# Designing a minibinder against a Bacteroidales GNAT family N-acetyltransferase

A protein surface made of strands and helices poses two chemical problems: backbone groups need hydrogen-bond partners in the right geometry, and nonpolar side chains need shelter from water. This site, on a GNAT family N-acetyltransferase from Bacteroidales, also has charged residues to accommodate. All structures and binding effects here are computed, and none is measured.

Target sequence: MTNHNIDGFTIRPMKESDNRNIANYIRAVIDEHKASQTNSVYDDPTTDCVFQCFQGVNAQYWVIDYNGMAVGGCGFYPTNGLPDGCAEIVKFYILPIVRNHGIGAYILDYVIKLAQKAGYRQLYLETVPLFSKAIDMYVKRGFTDLFLFVT

Starting binder, 66 residues: MKPAPFPIYDENGNLIAIFFDLEDGITFVIMFAKDKYEEYKKTFKKILEELENGEITFEEAKKKYQ

Backbone model:
């Protein structure tokens, strides 16, 4: 287990006991963006059972721990419709209290490296359109640092 | 030397996706999902398959699909 302490936040593998906290922060982030009525994840029963989503082959989910509570997370798993060497980056949600500490960019980079170690050569992430304008501005200015695109 | 990430735009100039050539040869794709973008998911799957099979390089994909 790796101890990644940043301003009192640590990163660790998800435990089954995290399911409730994970469901809560996923729905809280969706609510923050006023998307609870349009985001199918909000009402999806599997949102309450995230631990079970990562028990398959070659899948991992990692959480940001603050005072013993999962307050954000990021993971990967293979997804139907993608090539065998590709994993989807999934369930990347971070509560507002976690933001502006660099931990979001850190966990994303960490999970990318873990997916590489798991044998994936390609990674895919789907996000909402409202961030596309900010990302487009950074790309046009020649920024190549992936961390600038993570909240 | 890694190539700069390349964006993909639709006919109206909307950003649809960005391809990144990360360290160690990882291709990372961010896609901005909308109802109208389902067709582009097929195109991105094709690009990923061509890269994985060695049919094109990242720079060739940039020129072909940008």

Each variant is made from the running best and compared with it. Mutations are always in the binder.

## 1. M31->R

Problem: M31, in the binder's third strand, packs against target Y124 and forms backbone hydrogen bonds with target L125 and T127. Can you tell me whether M31->R damages the interface?

Solution: Yes, predicted binding suffers, so the starting design stays. R31 keeps those contacts and forms a salt bridge with target E126, but binder K41 loses its own bridge to E126. Arginine may merely displace an existing partner, while binder Y9 and F28 also lose contacts.

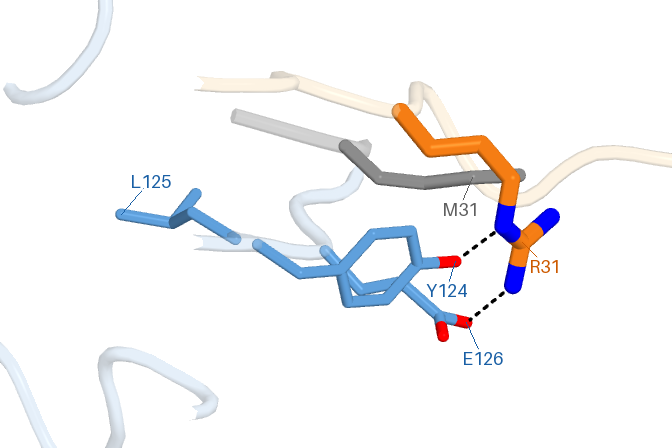
M31->R beside target Y124, L125 and E126, with the old side chain gray, the new one orange and target residues blue. Each close-up shows one of several predicted models, with close polar atoms joined by dashes; the text counts only contacts that most of the models share.

## 2. G25->E and A33->K

Problem: G25, in the third strand, grazes target R121. Loop residue A33 rests on target E126 and makes a backbone hydrogen bond with T127. Do G25->E and A33->K compromise recognition?

Solution: Yes, predicted recognition is severely compromised, and both are dropped. No reliable binding arrangement emerges. Despite the opposite charges nearby, longer side chains may not fit, or glycine's flexibility may be needed; the two effects cannot be separated.

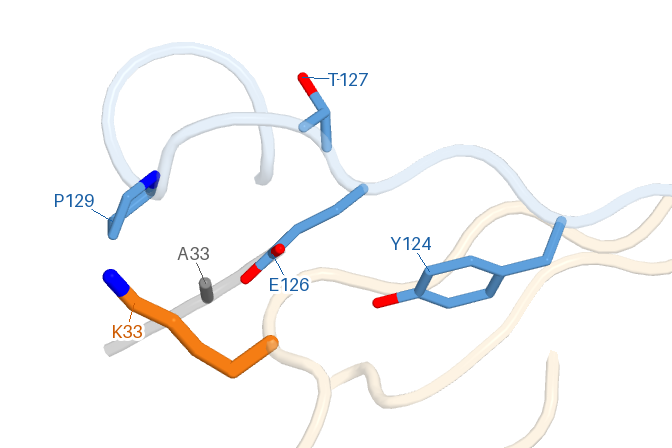
A33->K with target Y124, E126, T127 and P129.

## 3. T27->I and Y37->S

Problem: T27, in the third strand, pairs through its backbone with target R121 and L123. Y37, in the helix, has no lasting target contact. Is the variant with T27->I and Y37->S predicted to be the better binder?

Solution: Yes, it is predicted better and becomes the running best. I27 keeps the pairing, and S37 lightly brushes target Y124 and E126. The binder shifts: its K34, F44 and K45 gain packing on target V128, Y124 and P83, while its first strand loses contacts. Isoleucine suits strands, and a smaller residue may let the helix settle closer, but neither mutation can be credited alone.

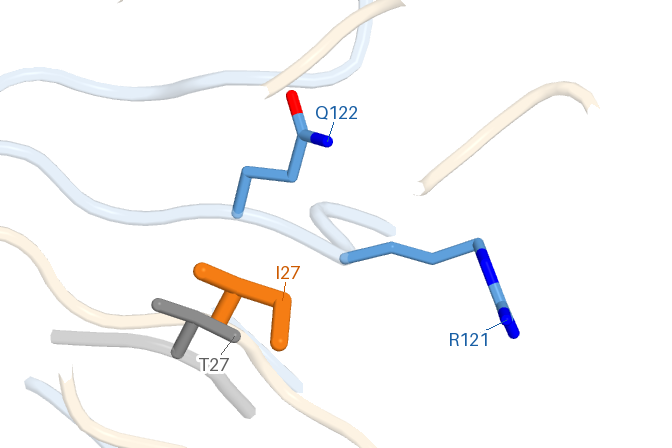
T27->I with target R121 and Q122.

## 4. I27->F and M31->R

Problem: I27 and M31 pair the third strand with target R121, L123, L125 and T127, and M31 also covers target Y124 and E126. Do I27->F and M31->R damage the interface?

Solution: Yes, predicted binding suffers greatly, and neither is kept. The binder moves and both positions lose their backbone hydrogen bonds, leaving only glancing contacts. Disrupted strand pairing is the likely cause. Arginine was already unfavorable alone, so phenylalanine's share is uncertain.

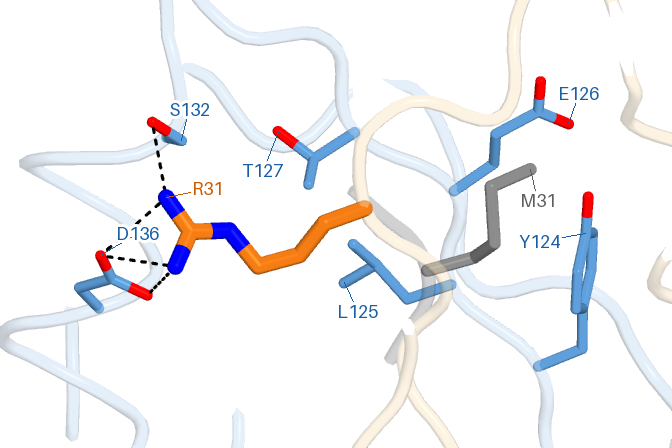
M31->R with target Y124, L125, E126, T127, S132 and D136.

## 5. P5->S

Problem: P5, in the first strand, lies against target L146. Does P5->S compromise recognition?

Solution: No, predicted recognition improves, and this becomes the running best. S5 has no persistent target contact, but binder F20 gains packing on target F143, and binder K41 hydrogen-bonds to the backbone of target N80. Replacing proline restores a backbone NH and may relax the strand, an indirect benefit.

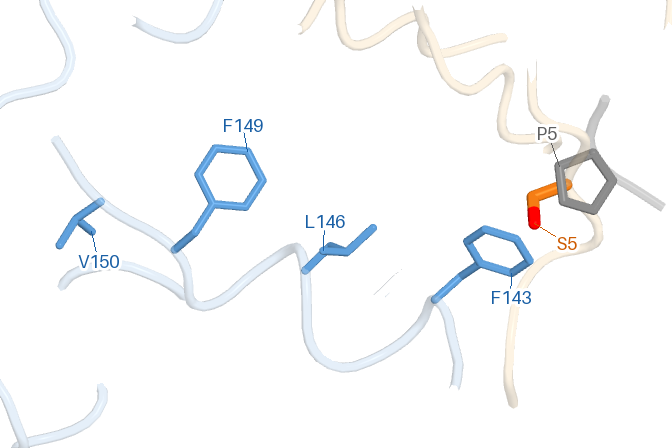
P5->S with target F143, L146, F149 and V150.

## 6. I18->A

Problem: I18, in the second strand, packs against target V139. Is the I18->A variant predicted to be the better binder?

Solution: No, it is predicted far worse and is discarded. A18 has no stable contact with the target, and binder L22, S37 and K41 lose interactions, although others appear. Removing this much nonpolar bulk may undermine the packing that positions the binder's sheet.

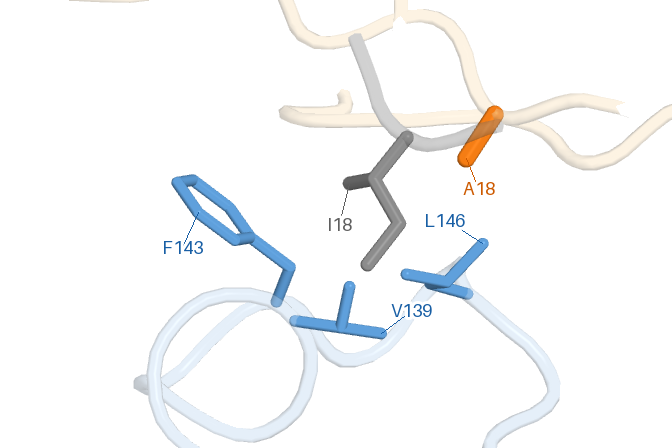
I18->A with target V139, F143 and L146.

## 7. F20->P

Problem: F20, also in the second strand, meets target F143. Can you tell whether F20->P damages the interface?

Solution: Yes, predicted binding suffers greatly, so F20 stays. The variant has no dependable placement on the target. Proline removes both an aromatic ring and a backbone hydrogen-bond donor, which probably disturbs the sheet as well as the contact.

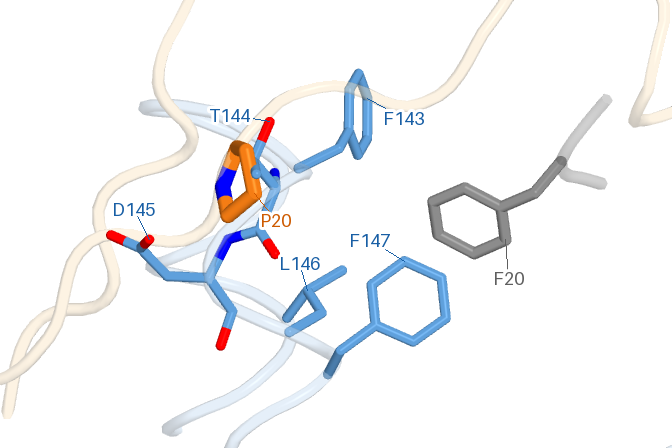
F20->P, laid onto the earlier design's pose, with target F143, T144, D145, L146 and F147.

## 8. I18->M

Problem: The branched side chain of I18 touches target V139. Does the more flexible I18->M compromise recognition?

Solution: No, predicted recognition is essentially unaffected, and the running best stands. Like alanine, methionine makes no regular target contact, yet it is tolerated. This suggests that bulk here matters more than touching V139.

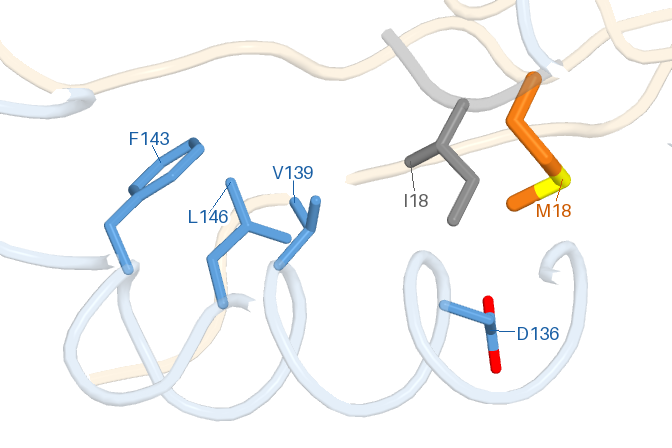
I18->M with target D136, V139, F143 and L146.

## 9. K2->Y

Problem: K2, in the N-terminal loop, has no consistent target partner. Is the K2->Y variant predicted to be the better binder?

Solution: No, it is predicted comparable and is not adopted. Y2 only skims target T144, probably burying too little of its ring to help.

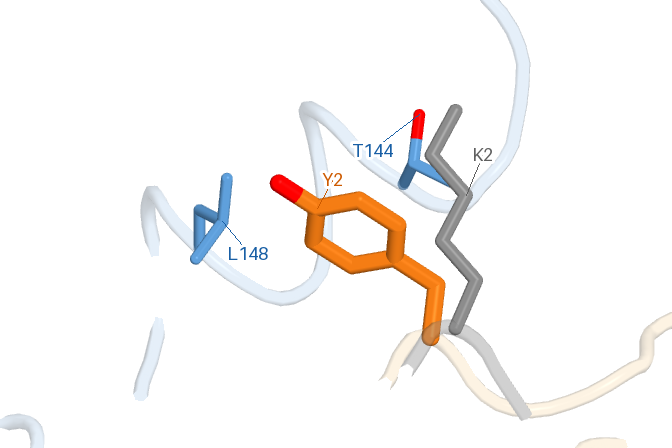
K2->Y with target T144 and L148.

## 10. E52->K

Problem: Helix residue E52 forms a salt bridge with target R121. Would the charge reversal E52->K damage the interface?

Solution: No, binding likely holds, and the running best is unchanged. K52 hydrogen-bonds to the backbone of target D84, while binder D24 and E49 gain contacts with target R121 and P83. These may offset the lost bridge.

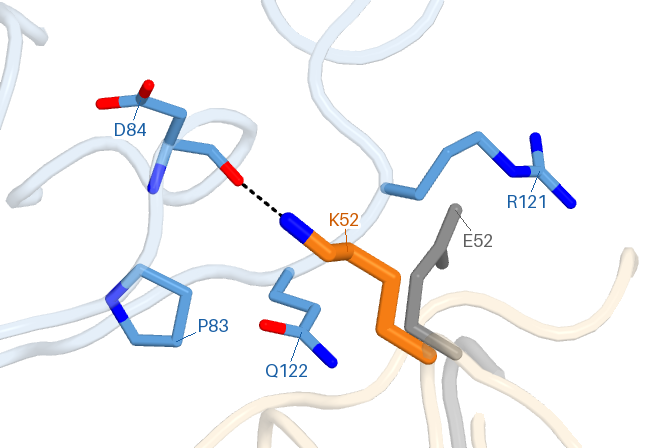
E52->K with target P83, D84, R121 and Q122.

## 11. E52->R

Problem: E52->R puts a guanidinium group in place of the carboxylate paired with target R121. Does it compromise recognition?

Solution: No, predicted recognition is about the same, and E52 remains. R52 makes only faint contact with target P83, D84, G85 and Q122, and binder E49 again reaches P83. The original bridge appears to add little, perhaps because water competes for its charges.

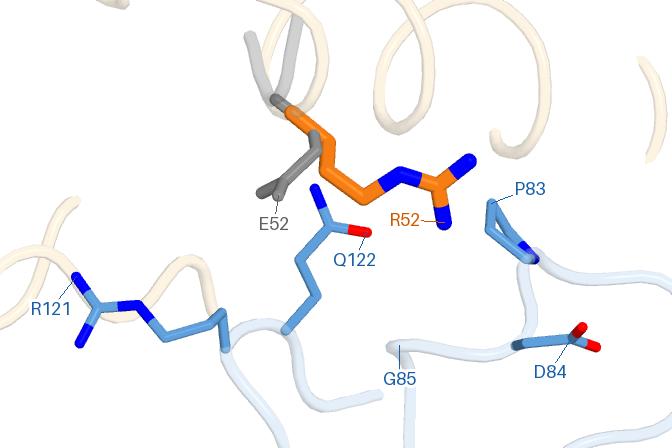
E52->R with target P83, D84, G85, R121 and Q122.

## 12. L15->I and E52->Q

Problem: Loop residue L15 just brushes target D136, and E52 pairs with target R121. Is the variant with L15->I and E52->Q predicted to be the better binder?

Solution: No, it is predicted comparable, and neither mutation carries forward. I15 packs on target I135, Q52 hydrogen-bonds to target Q122, and binder F20, F28 and E49 gain packing. The contacts do not explain why these additions bring no clear benefit.

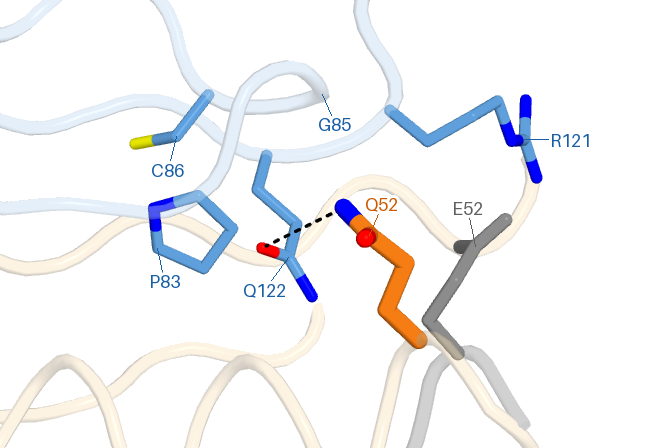
E52->Q with target P83, G85, C86, R121 and Q122.

## 13. F32->M

Problem: F32, in the loop after the third strand, rests on target T127 and I135. Can you tell me whether F32->M damages the interface?

Solution: No, binding likely holds, though F32 is retained. M32 still covers I135 and reaches target S132. The binder's N-terminal stretch gains contacts while its F20 leaves target F143. A flexible nonpolar chain seems able to stand in for the ring.

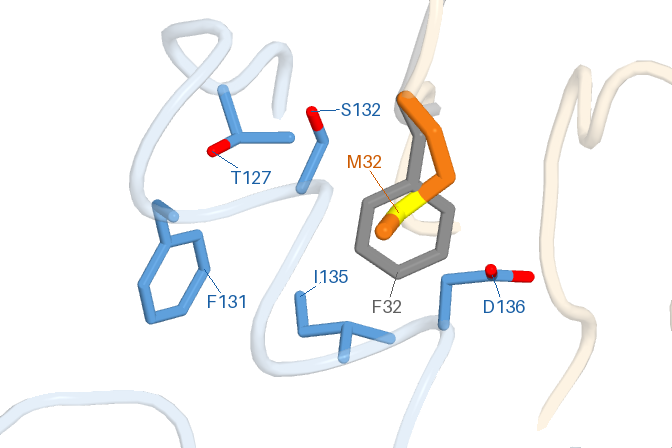
F32->M with target T127, F131, S132, I135 and D136.

## 14. I18->F

Problem: I18->F replaces the second-strand contact to target V139 with an aromatic ring. Does it compromise recognition?

Solution: No, predicted recognition is little changed, and I18 stays. F18 packs on target F149 instead; binder F20, K45 and E49 gain contacts, and L22 loses one. With methionine also tolerated and alanine not, this position seems to need a large nonpolar residue, whatever its shape.

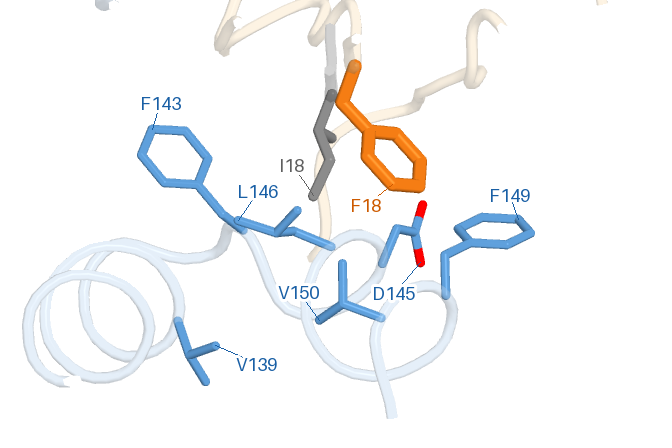
I18->F with target V139, F143, D145, L146, F149 and V150.

## 15. K45->R and L48->I

Problem: Helix residues K45 and L48 both press on target P83, and L48 also packs and hydrogen-bonds with target Q122. Is the variant with K45->R and L48->I predicted to be the better binder?

Solution: No, it is predicted far worse, and both are dropped. R45 moves to target L82 and I48 keeps only the Q122 packing, so neither covers P83. Binder K41 loses target N80 and L82 while gaining a bridge to E126. These conservative changes may unseat the helix, but their separate effects are unknown.

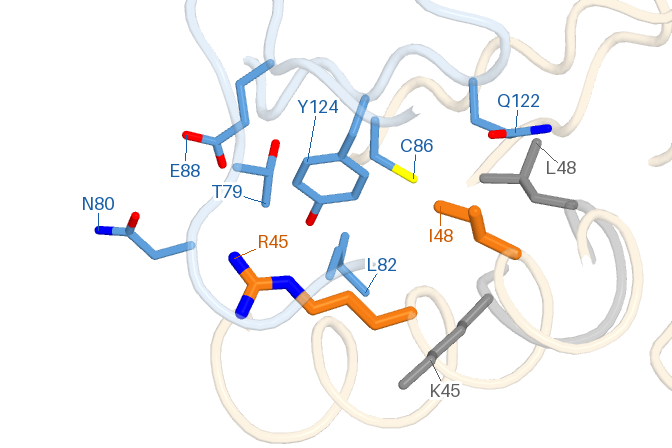
L48->I and K45->R with target T79, N80, L82, C86, E88, Q122 and Y124.

## 16. I26->P

Problem: I26, near the start of the third strand, packs against target Q116, R121 and L123. Would I26->P damage the interface?

Solution: No, it likely benefits binding and becomes the running best. P26 keeps those contacts and adds target I112 and Q122. Binder F20, F28 and I30 gain packing on target L146, I89 and L125, although L22 and L48 each lose an interaction. So close to the hairpin turn, proline may fix the backbone in a shape suited to pairing.

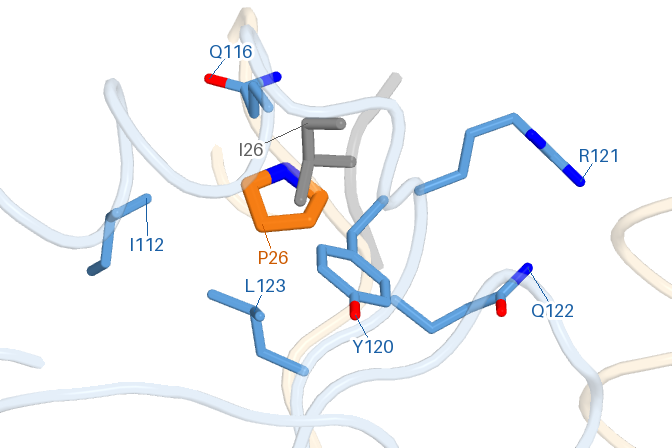
I26->P with target I112, Q116, Y120, R121, Q122 and L123.

## The overall best design

The best design combines P5->S, I26->P, T27->I and Y37->S. It is predicted to bind far better than the start, with a confidently modelled interface.

Final sequence: MKPASFPIYDENGNLIAIFFDLEDGPIFVIMFAKDKSEEYKKTFKKILEELENGEITFEEAKKKYQ

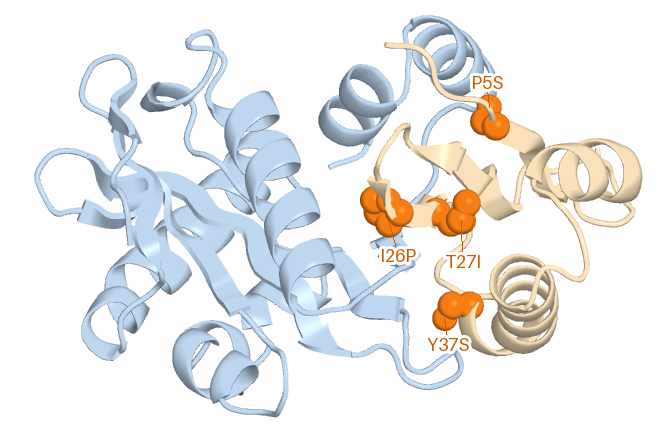
The whole final complex, with the target pale blue, the binder pale orange and side chains that differ from the start as orange spheres.

## What this target wants from a binder

The predictions favor a binder strand whose backbone, at positions 27, 29 and 31, pairs with target R121, L123, L125 and T127. Proline at 26 suits the entry to this strand, and methionine at 31 is preferred to arginine. Nonpolar binder residues F20, L22, F28 and I30 cover the patch around target L125, F143 and L146. Binder position 18 appears to need nonpolar bulk, while 32 accepts phenylalanine or methionine.

On the binder's helix, the modelled interface uses S37 and K41 at target E126, F44 on target Y124, and K45 and L48 on target P83. Position 52 tolerates polar side chains of either charge.

The predictions argue against proline at binder positions 5 and 20, alanine at 18, and arginine competing with K41 for target E126. They also disfavor three combinations: G25->E with A33->K, I27->F with M31->R, and K45->R with L48->I.